# Reading the interface of a minibinder for lumazine synthase

The surface this binder covers is mostly the face of one helix, where charged and greasy side chains lie side by side, together with neighbouring strands and part of a second helix. It belongs to 6,7-dimethyl-8-ribityllumazine synthase from Bacteroidota, an enzyme of riboflavin biosynthesis. The binder has 65 residues in three helices.

Target sequence: MATALHNLSNYDPNKVPDASNMCFGIVVSEWNPEITRALLDGAVGTLEKHGALPENIHIKTVPGSFELVYGAHQMTLNDGYDAIIILGSVIRGETPHFDYICQGVTQGIAQLNATSQIPVIYGLLTTNDLRQAQDRAGGRLGNKGNECAVVAIKMAKF

Starting binder: VNPEEDPMYVLAEGKSSEEKKAIFRARIAYFEASYERFKNNPEVAGFVAYSEEAIAFYKRQLAEQ

Modelled complex:
Amino acid sequence: MATALHNLSNYDPNKVPDASNMCFGIVVSEWNPEITRALLDGAVGTLEKHGALPENIHIKTVPGSFELVYGAHQMTLNDGYDAIIILGSVIRGETPHFDYICQGVTQGIAQLNATSQIPVIYGLLTTNDLRQAQDRAGGRLGNKGNECAVVAIKMAKF
Amino acid sequence: VNPEEDPMYVLAEGKSSEEKKAIFRARIAYFEASYERFKNNPEVAGFVAYSEEAIAFYKRQLAEQ
């Protein structure tokens, strides 16, 4: 396991800015909902731990991971957000399109970051099976949502 | 998604009764916190419904230990 030495929920809390005056957008995919719900809980919990107010955390759902790009783009049009987090899970199946979906979302989010004034934090899990996604959504490797929340707070201060 | 497929429930298989109880209590607390966080947000109603089902499931499992 290439990431077995790096837990996603392990960070130095003293290096995380106070988030009490920040506003966050979150776009979460409904595909693989046991995974994406855990990512959402991790992200929101970490934002709140660092002072973000519940009323300043705005959540929208989208049907699948490809729609994360559209949802994030819509949120970048609101200059009231300090950072935007996308959360999703793509699990390699028997279809040959896993790589195209993952590359498409990655390229779309990278383009938003190059063209928008609000940072978009990439919380897409791309794994070979469900167990690997579970490991990174609150399992043995921590929670990607926790990591994304820390990144979002830091990027809000850029 | 079926609570029997929750990773922590699967992980508990083969553990002692006391270890299972600790896991189940922790999962109840986790899903109760998630429910409280999101219960009034219609955007994530499906996630809230799952949390309710998971709480009920783990309370039954805890009672059976």

Every structure and outcome here is a model's prediction, and none comes from an experiment. Each mutant makes one swap in the incumbent, the best design so far, and is compared with it. Both chains have an R37, so watch which chain is named.

## 1. R37K

If we introduce R37K, we see much looser predicted binding. The binder's R37, on helix 2, forms salt bridges with the target's D41 and E48 and lies against its V44. Lysine keeps the charge, yet the mutant cannot be placed reliably. Arginine's longer reach and broad guanidinium group may be needed to span both acids.

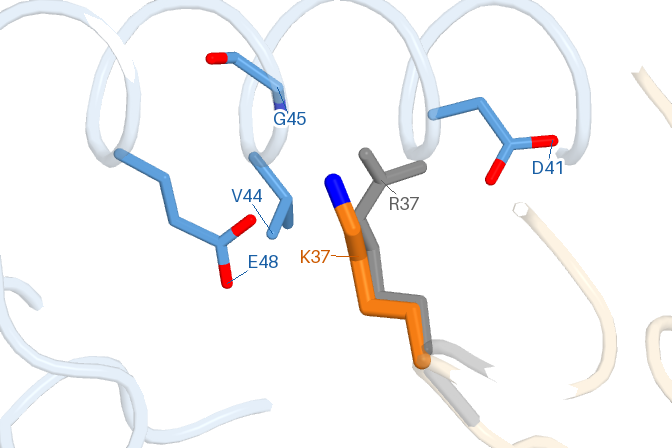
R37K laid onto the earlier pose near target D41, V44 and E48, with the old side chain gray, the new one orange and target residues blue. In every panel, a dashed line is a polar contact in that particular model; the discussion ignores those that don't recur across predictions.

## 2. R37V

The binder bearing R37V is predicted to stick to the target less well than the incumbent. Its pose is uncertain, but a short, uncharged valine could replace neither salt bridge to the target's D41 and E48.

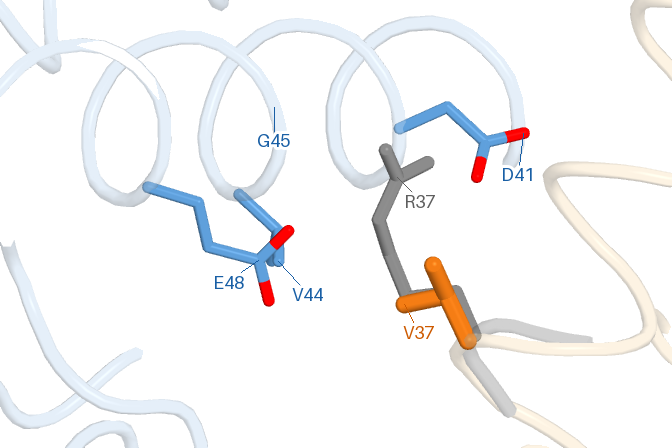
R37V laid onto the earlier pose, with target D41, V44, G45 and E48.

## 3. R37Y

Taken on its own, R37Y appears to strongly disfavor predicted binding, and no dependable pose emerges. Tyrosine offers bulk and a hydrogen-bonding tip but no positive charge, so size alone seems a poor substitute for arginine beside the target's acids.

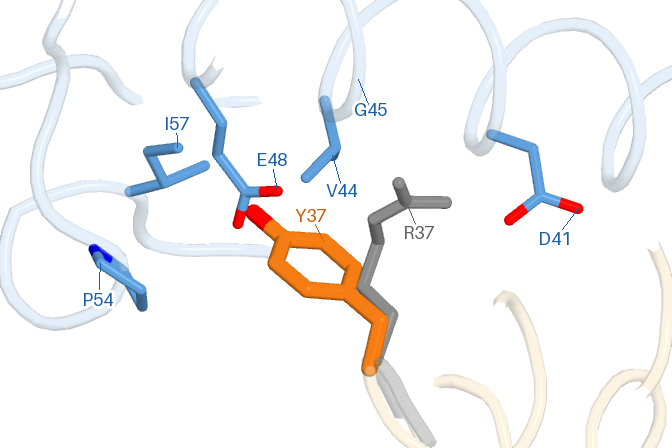
R37Y laid onto the earlier pose, with target residues including D41, V44 and E48.

## 4. Y30F

The Y30F mutant is a weaker predicted binder than the incumbent. The binder's Y30, also on helix 2, hydrogen-bonds to the target's R37 and D41 and rests against that aspartate. Phenylalanine lacks the hydroxyl, and the pose becomes uncertain. A fully nonpolar ring may sit poorly among these charges.

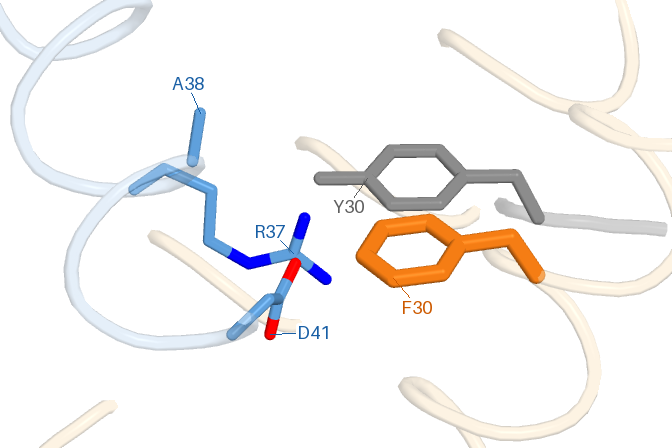
Y30F beside target R37, A38 and D41.

## 5. Y30A

If Y30A goes ahead, the incumbent is about matched in predicted binding, and it keeps its place. Alanine makes no lasting contact, but the binder's D6 gains a salt bridge to the target's R37, while binder P7 and V10 meet target A137 and R131. These gains may offset the loss. The tyrosine's hydrogen bonds therefore look dispensable, and their loss alone cannot explain Y30F.

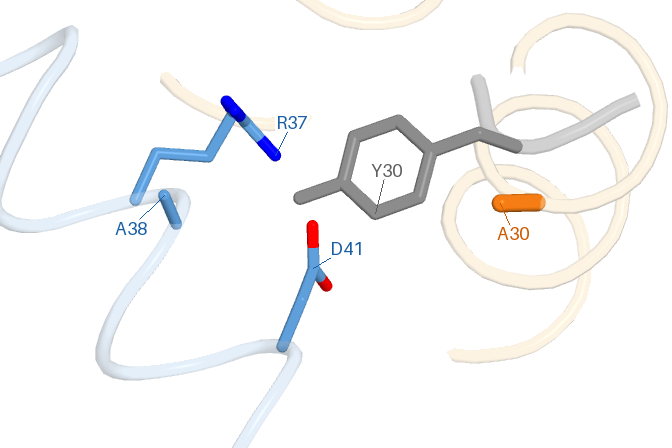
Y30A beside target R37, A38 and D41.

## 6. E43D

All told, the E43D mutant is predicted to bind more weakly. From the loop after helix 2, the binder's E43 lies along the target's K60 and hydrogen-bonds to T61, including its backbone. Aspartate has the same charge but is one carbon shorter and may not reach, though the pose is too uncertain to confirm this.

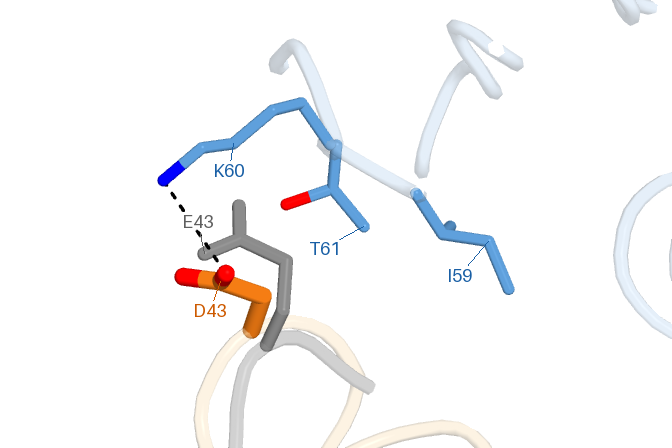
E43D beside target I59, K60 and T61.

## 7. V1Y

With V1Y, we see tighter predicted binding, and this mutant becomes the incumbent. The binder's N-terminal valine only grazes the target's P33 and E34, and tyrosine finds no stable partner. Elsewhere, the binder's R27 is no longer near the like-charged target R37, and binder Y30 loses its hydrogen bond to target D41. Less repulsion could help, but the contacts do not clearly explain the gain.

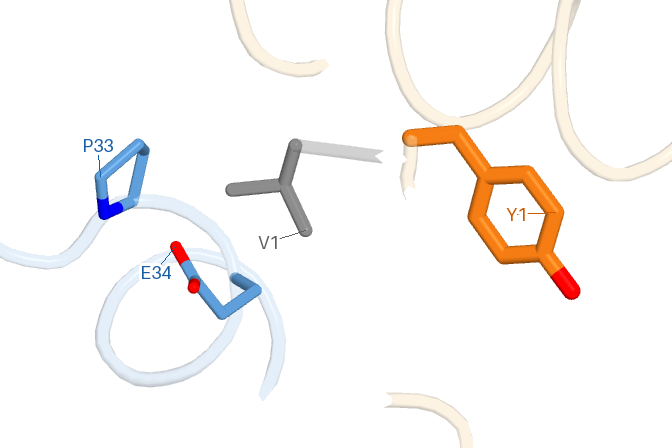
V1Y with target P33 and E34.

## 8. G46K

The binder bearing G46K is expected to stick about as well as the incumbent, so the swap is not kept. The glycine, on helix 3, has no regular target contact, and lysine merely brushes the target's E30. The binder's F38 also loses a contact with target D41. A nearby opposite charge seems to add little when no salt bridge forms.

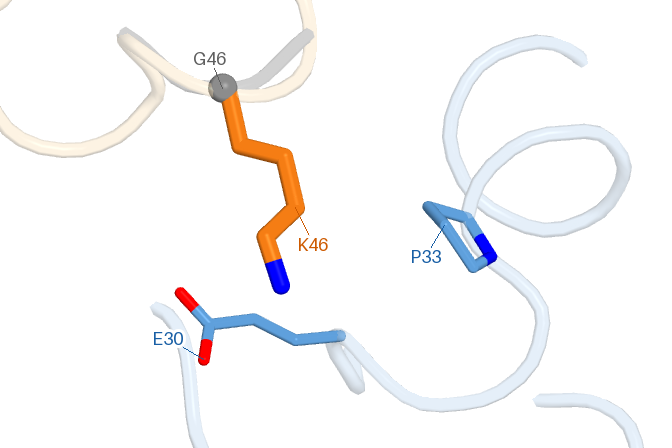
G46K with target E30 and P33.

## 9. S34I

By itself, S34I appears to sharply disfavor predicted binding. The binder's S34, on helix 2, hydrogen-bonds to the target's D41, an acid it shares with binder R37. The mutant yields no trustworthy pose. Isoleucine's side chain cannot make that bond, and its branched bulk probably crowds the carboxylate.

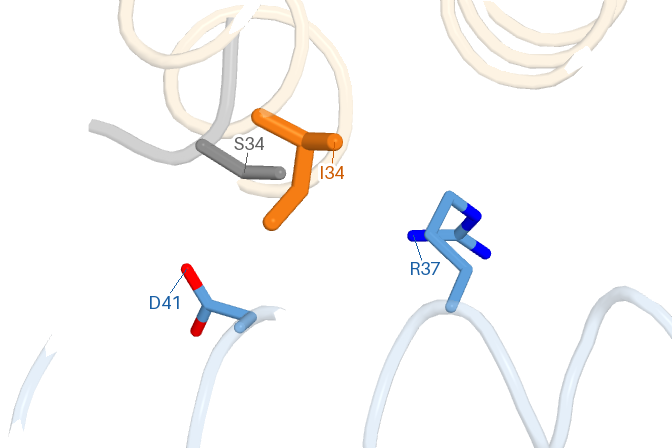
S34I beside target R37 and D41.

## 10. R37K

The R37K mutant, now built on the design carrying V1Y, is a far weaker predicted binder than the incumbent. Arginine still bridges the target's D41 and E48 and touches its V44, while lysine again leaves the pose unresolved. The repeat strengthens the inference that shape matters here as well as charge.

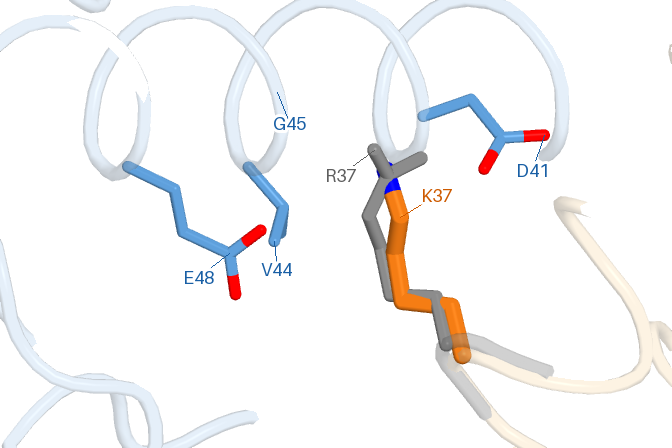
R37K beside target D41, V44, G45 and E48.

## 11. Y30E

If Y30E goes ahead, the incumbent is far outperformed in predicted binding, so this swap joins V1Y. The tyrosine by now offers only a hydrogen bond to the target's R37. Glutamate lies against that arginine and forms a salt bridge with it, a charge pairing unavailable to tyrosine, phenylalanine or alanine.

Helix 1 also engages, with binder P7 meeting target L130 and binder M8 meeting target Q134. In exchange, the binder loses contacts from E5's backbone to target Q134, from F38 to target D41 and from Y50 to target R37, and its R27 again nears that arginine. The salt bridge and the helix 1 packing may both contribute.

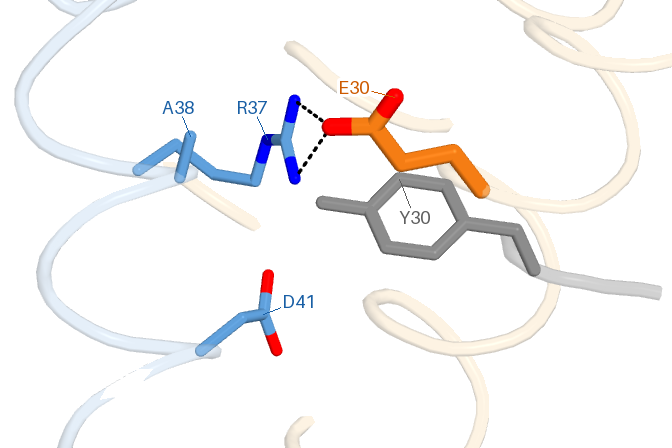
Y30E beside target R37, A38 and D41.

## 12. E5Y

All told, the E5Y mutant is predicted to bind much more weakly. The binder's E5, in the N-terminal loop, sits near the target's E34, so the swap removes an apparent repulsion. Tyrosine's backbone hydrogen-bonds to target Q134, and binder Y50 returns to target R37. However, the binder loses the E30 salt bridge, the P7 contact with target L130 and the M8 contact with target Q134. The loop may be shifting at the expense of more valuable contacts.

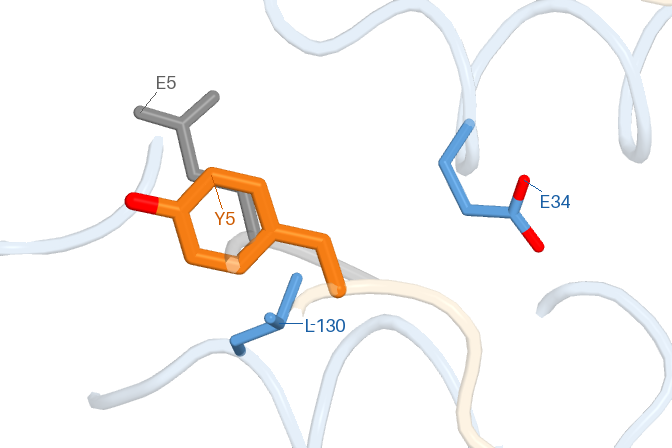
E5Y with target E34 and L130.

## 13. E5K

If we introduce E5K, predicted binding loosens. Locally, lysine looks well suited: it turns the repulsion with the target's E34 into a salt bridge, touches target L130 and bonds to target Q134 through its backbone. Binder Y50 again reaches target R37. But the same binder E30, P7 and M8 contacts disappear as with tyrosine, and the new ones apparently cannot repay them. Judge a swap by the whole interface.

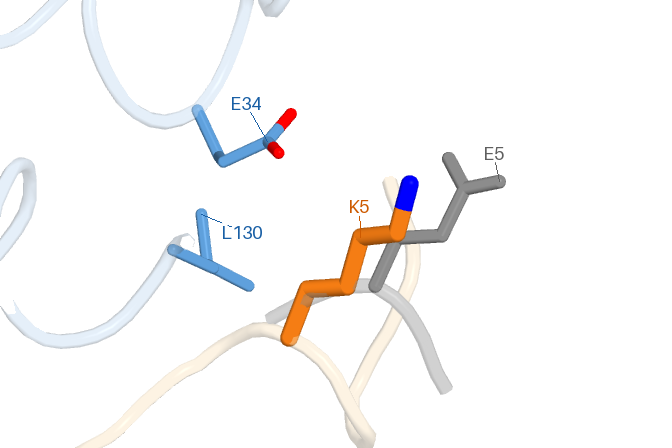
E5K with target E34 and L130.

## 14. M8Q

The binder bearing M8Q is predicted to stick far less well than the incumbent. The binder's M8, on helix 1, nestles against the target's Q134, whereas glutamine holds no consistent contact. The two side chains are similar in length, so methionine's hydrophobic character is probably what counts.

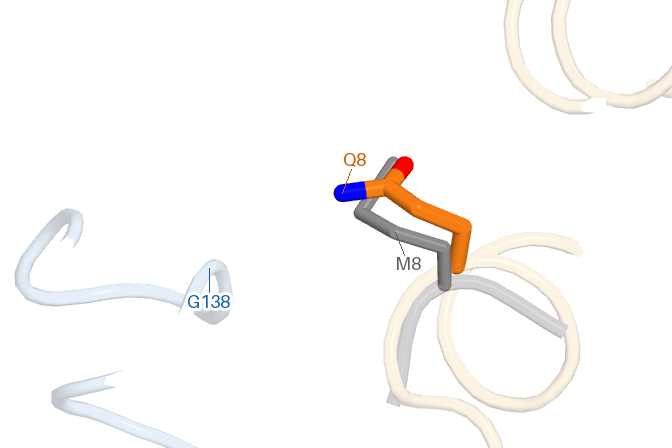
M8Q near target G138, with the old binder laid onto the new pose.

## 15. E43R

Taken on its own, E43R appears to disfavor predicted binding. In this incumbent, the binder's E43 lies along the target's K60 and forms a salt bridge with it. Arginine replaces that attraction with two neighbouring positive charges. Together with E43D, this suggests that the position needs both negative charge and reach.

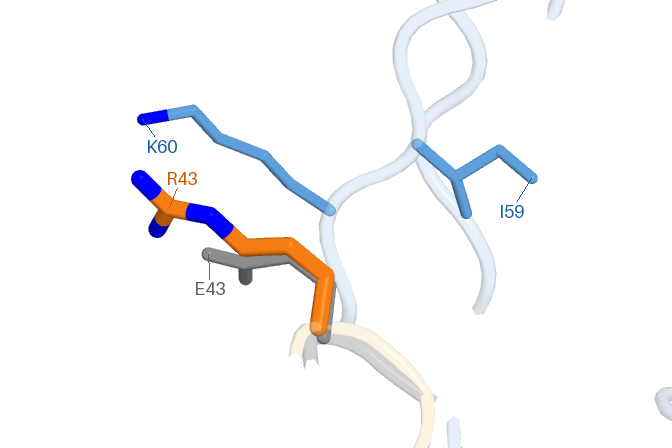
E43R beside target I59 and K60.

## 16. R37E

The R37E mutant is a much weaker predicted binder than the incumbent. Besides its salt bridges and its contact with target V44, the binder's arginine now hydrogen-bonds to the backbone of target D41. No reliable pose is found for glutamate, which would presumably be repelled by the target's D41 and E48.

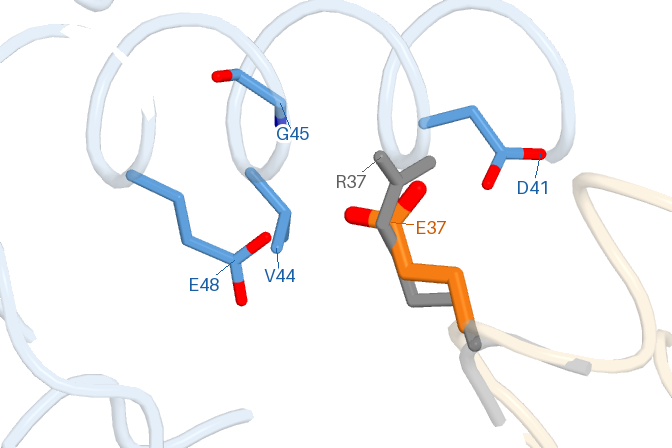
R37E laid onto the earlier pose, with target D41, V44, G45 and E48.

## 17. E30G

If E30G goes ahead, the incumbent remains by far the better predicted binder. Glycine gives up the packing and salt bridge with the target's R37 and makes no lasting contact in return. It may also destabilize helix 2. The result supports a direct role for the glutamate.

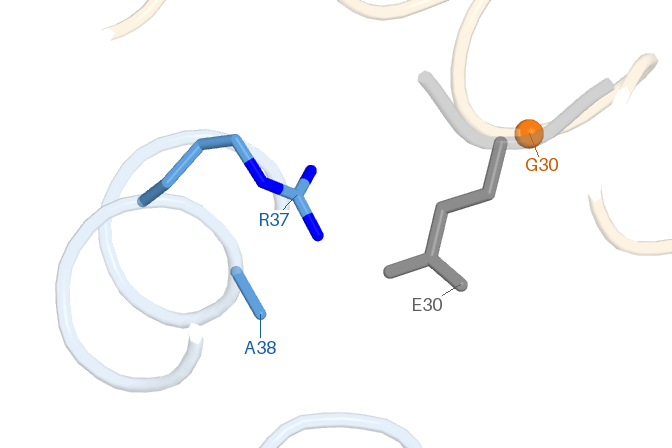
E30G beside target R37 and A38.

## What this target wants

The best design overall carries V1Y and Y30E. It is predicted to bind far better than the starting binder, with a confidently modelled interface.

Final binder: YNPEEDPMYVLAEGKSSEEKKAIFRARIAEFEASYERFKNNPEVAGFVAYSEEAIAFYKRQLAEQ

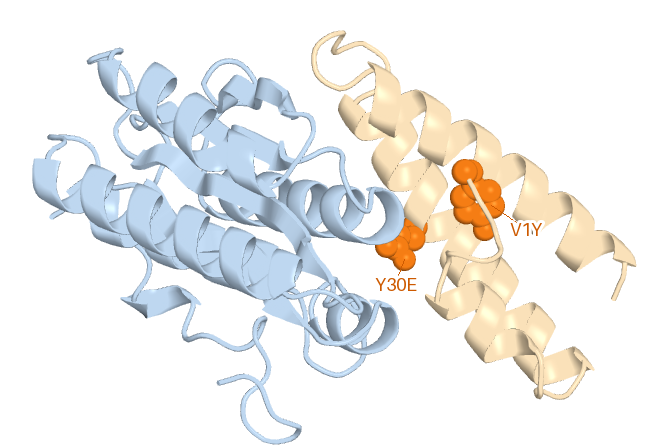
The final complex, with the target pale blue, the binder pale orange and the changed side chains as orange spheres.

The predictions favor a binder whose helix 2 answers the target's charges: glutamate at 30 for the target's R37, a small hydrogen-bonding serine at 34 for its D41, and arginine at 37 for its D41 and E48. Beyond that helix, they favor glutamate at 43 for the target's K60 and methionine at 8 against its Q134. Tyrosine at 1 is preferred to valine, for unclear reasons.

The binder's aromatic residues supply much of the modelled packing, though no swap tests them. F38 covers target L40, V44 and I59, F47 lies among target V28, P33, T36, R37, L40 and T61, and F31 touches target R37.

The predictions argue against replacing the binder's R37, even with lysine, and against a bulky hydrophobe at 34, phenylalanine or glycine at 30, glutamine at 8, and a shorter or positive side chain at 43. They also favor leaving the binder's E5 in place, since both swaps that relieve its apparent repulsion cost contacts elsewhere.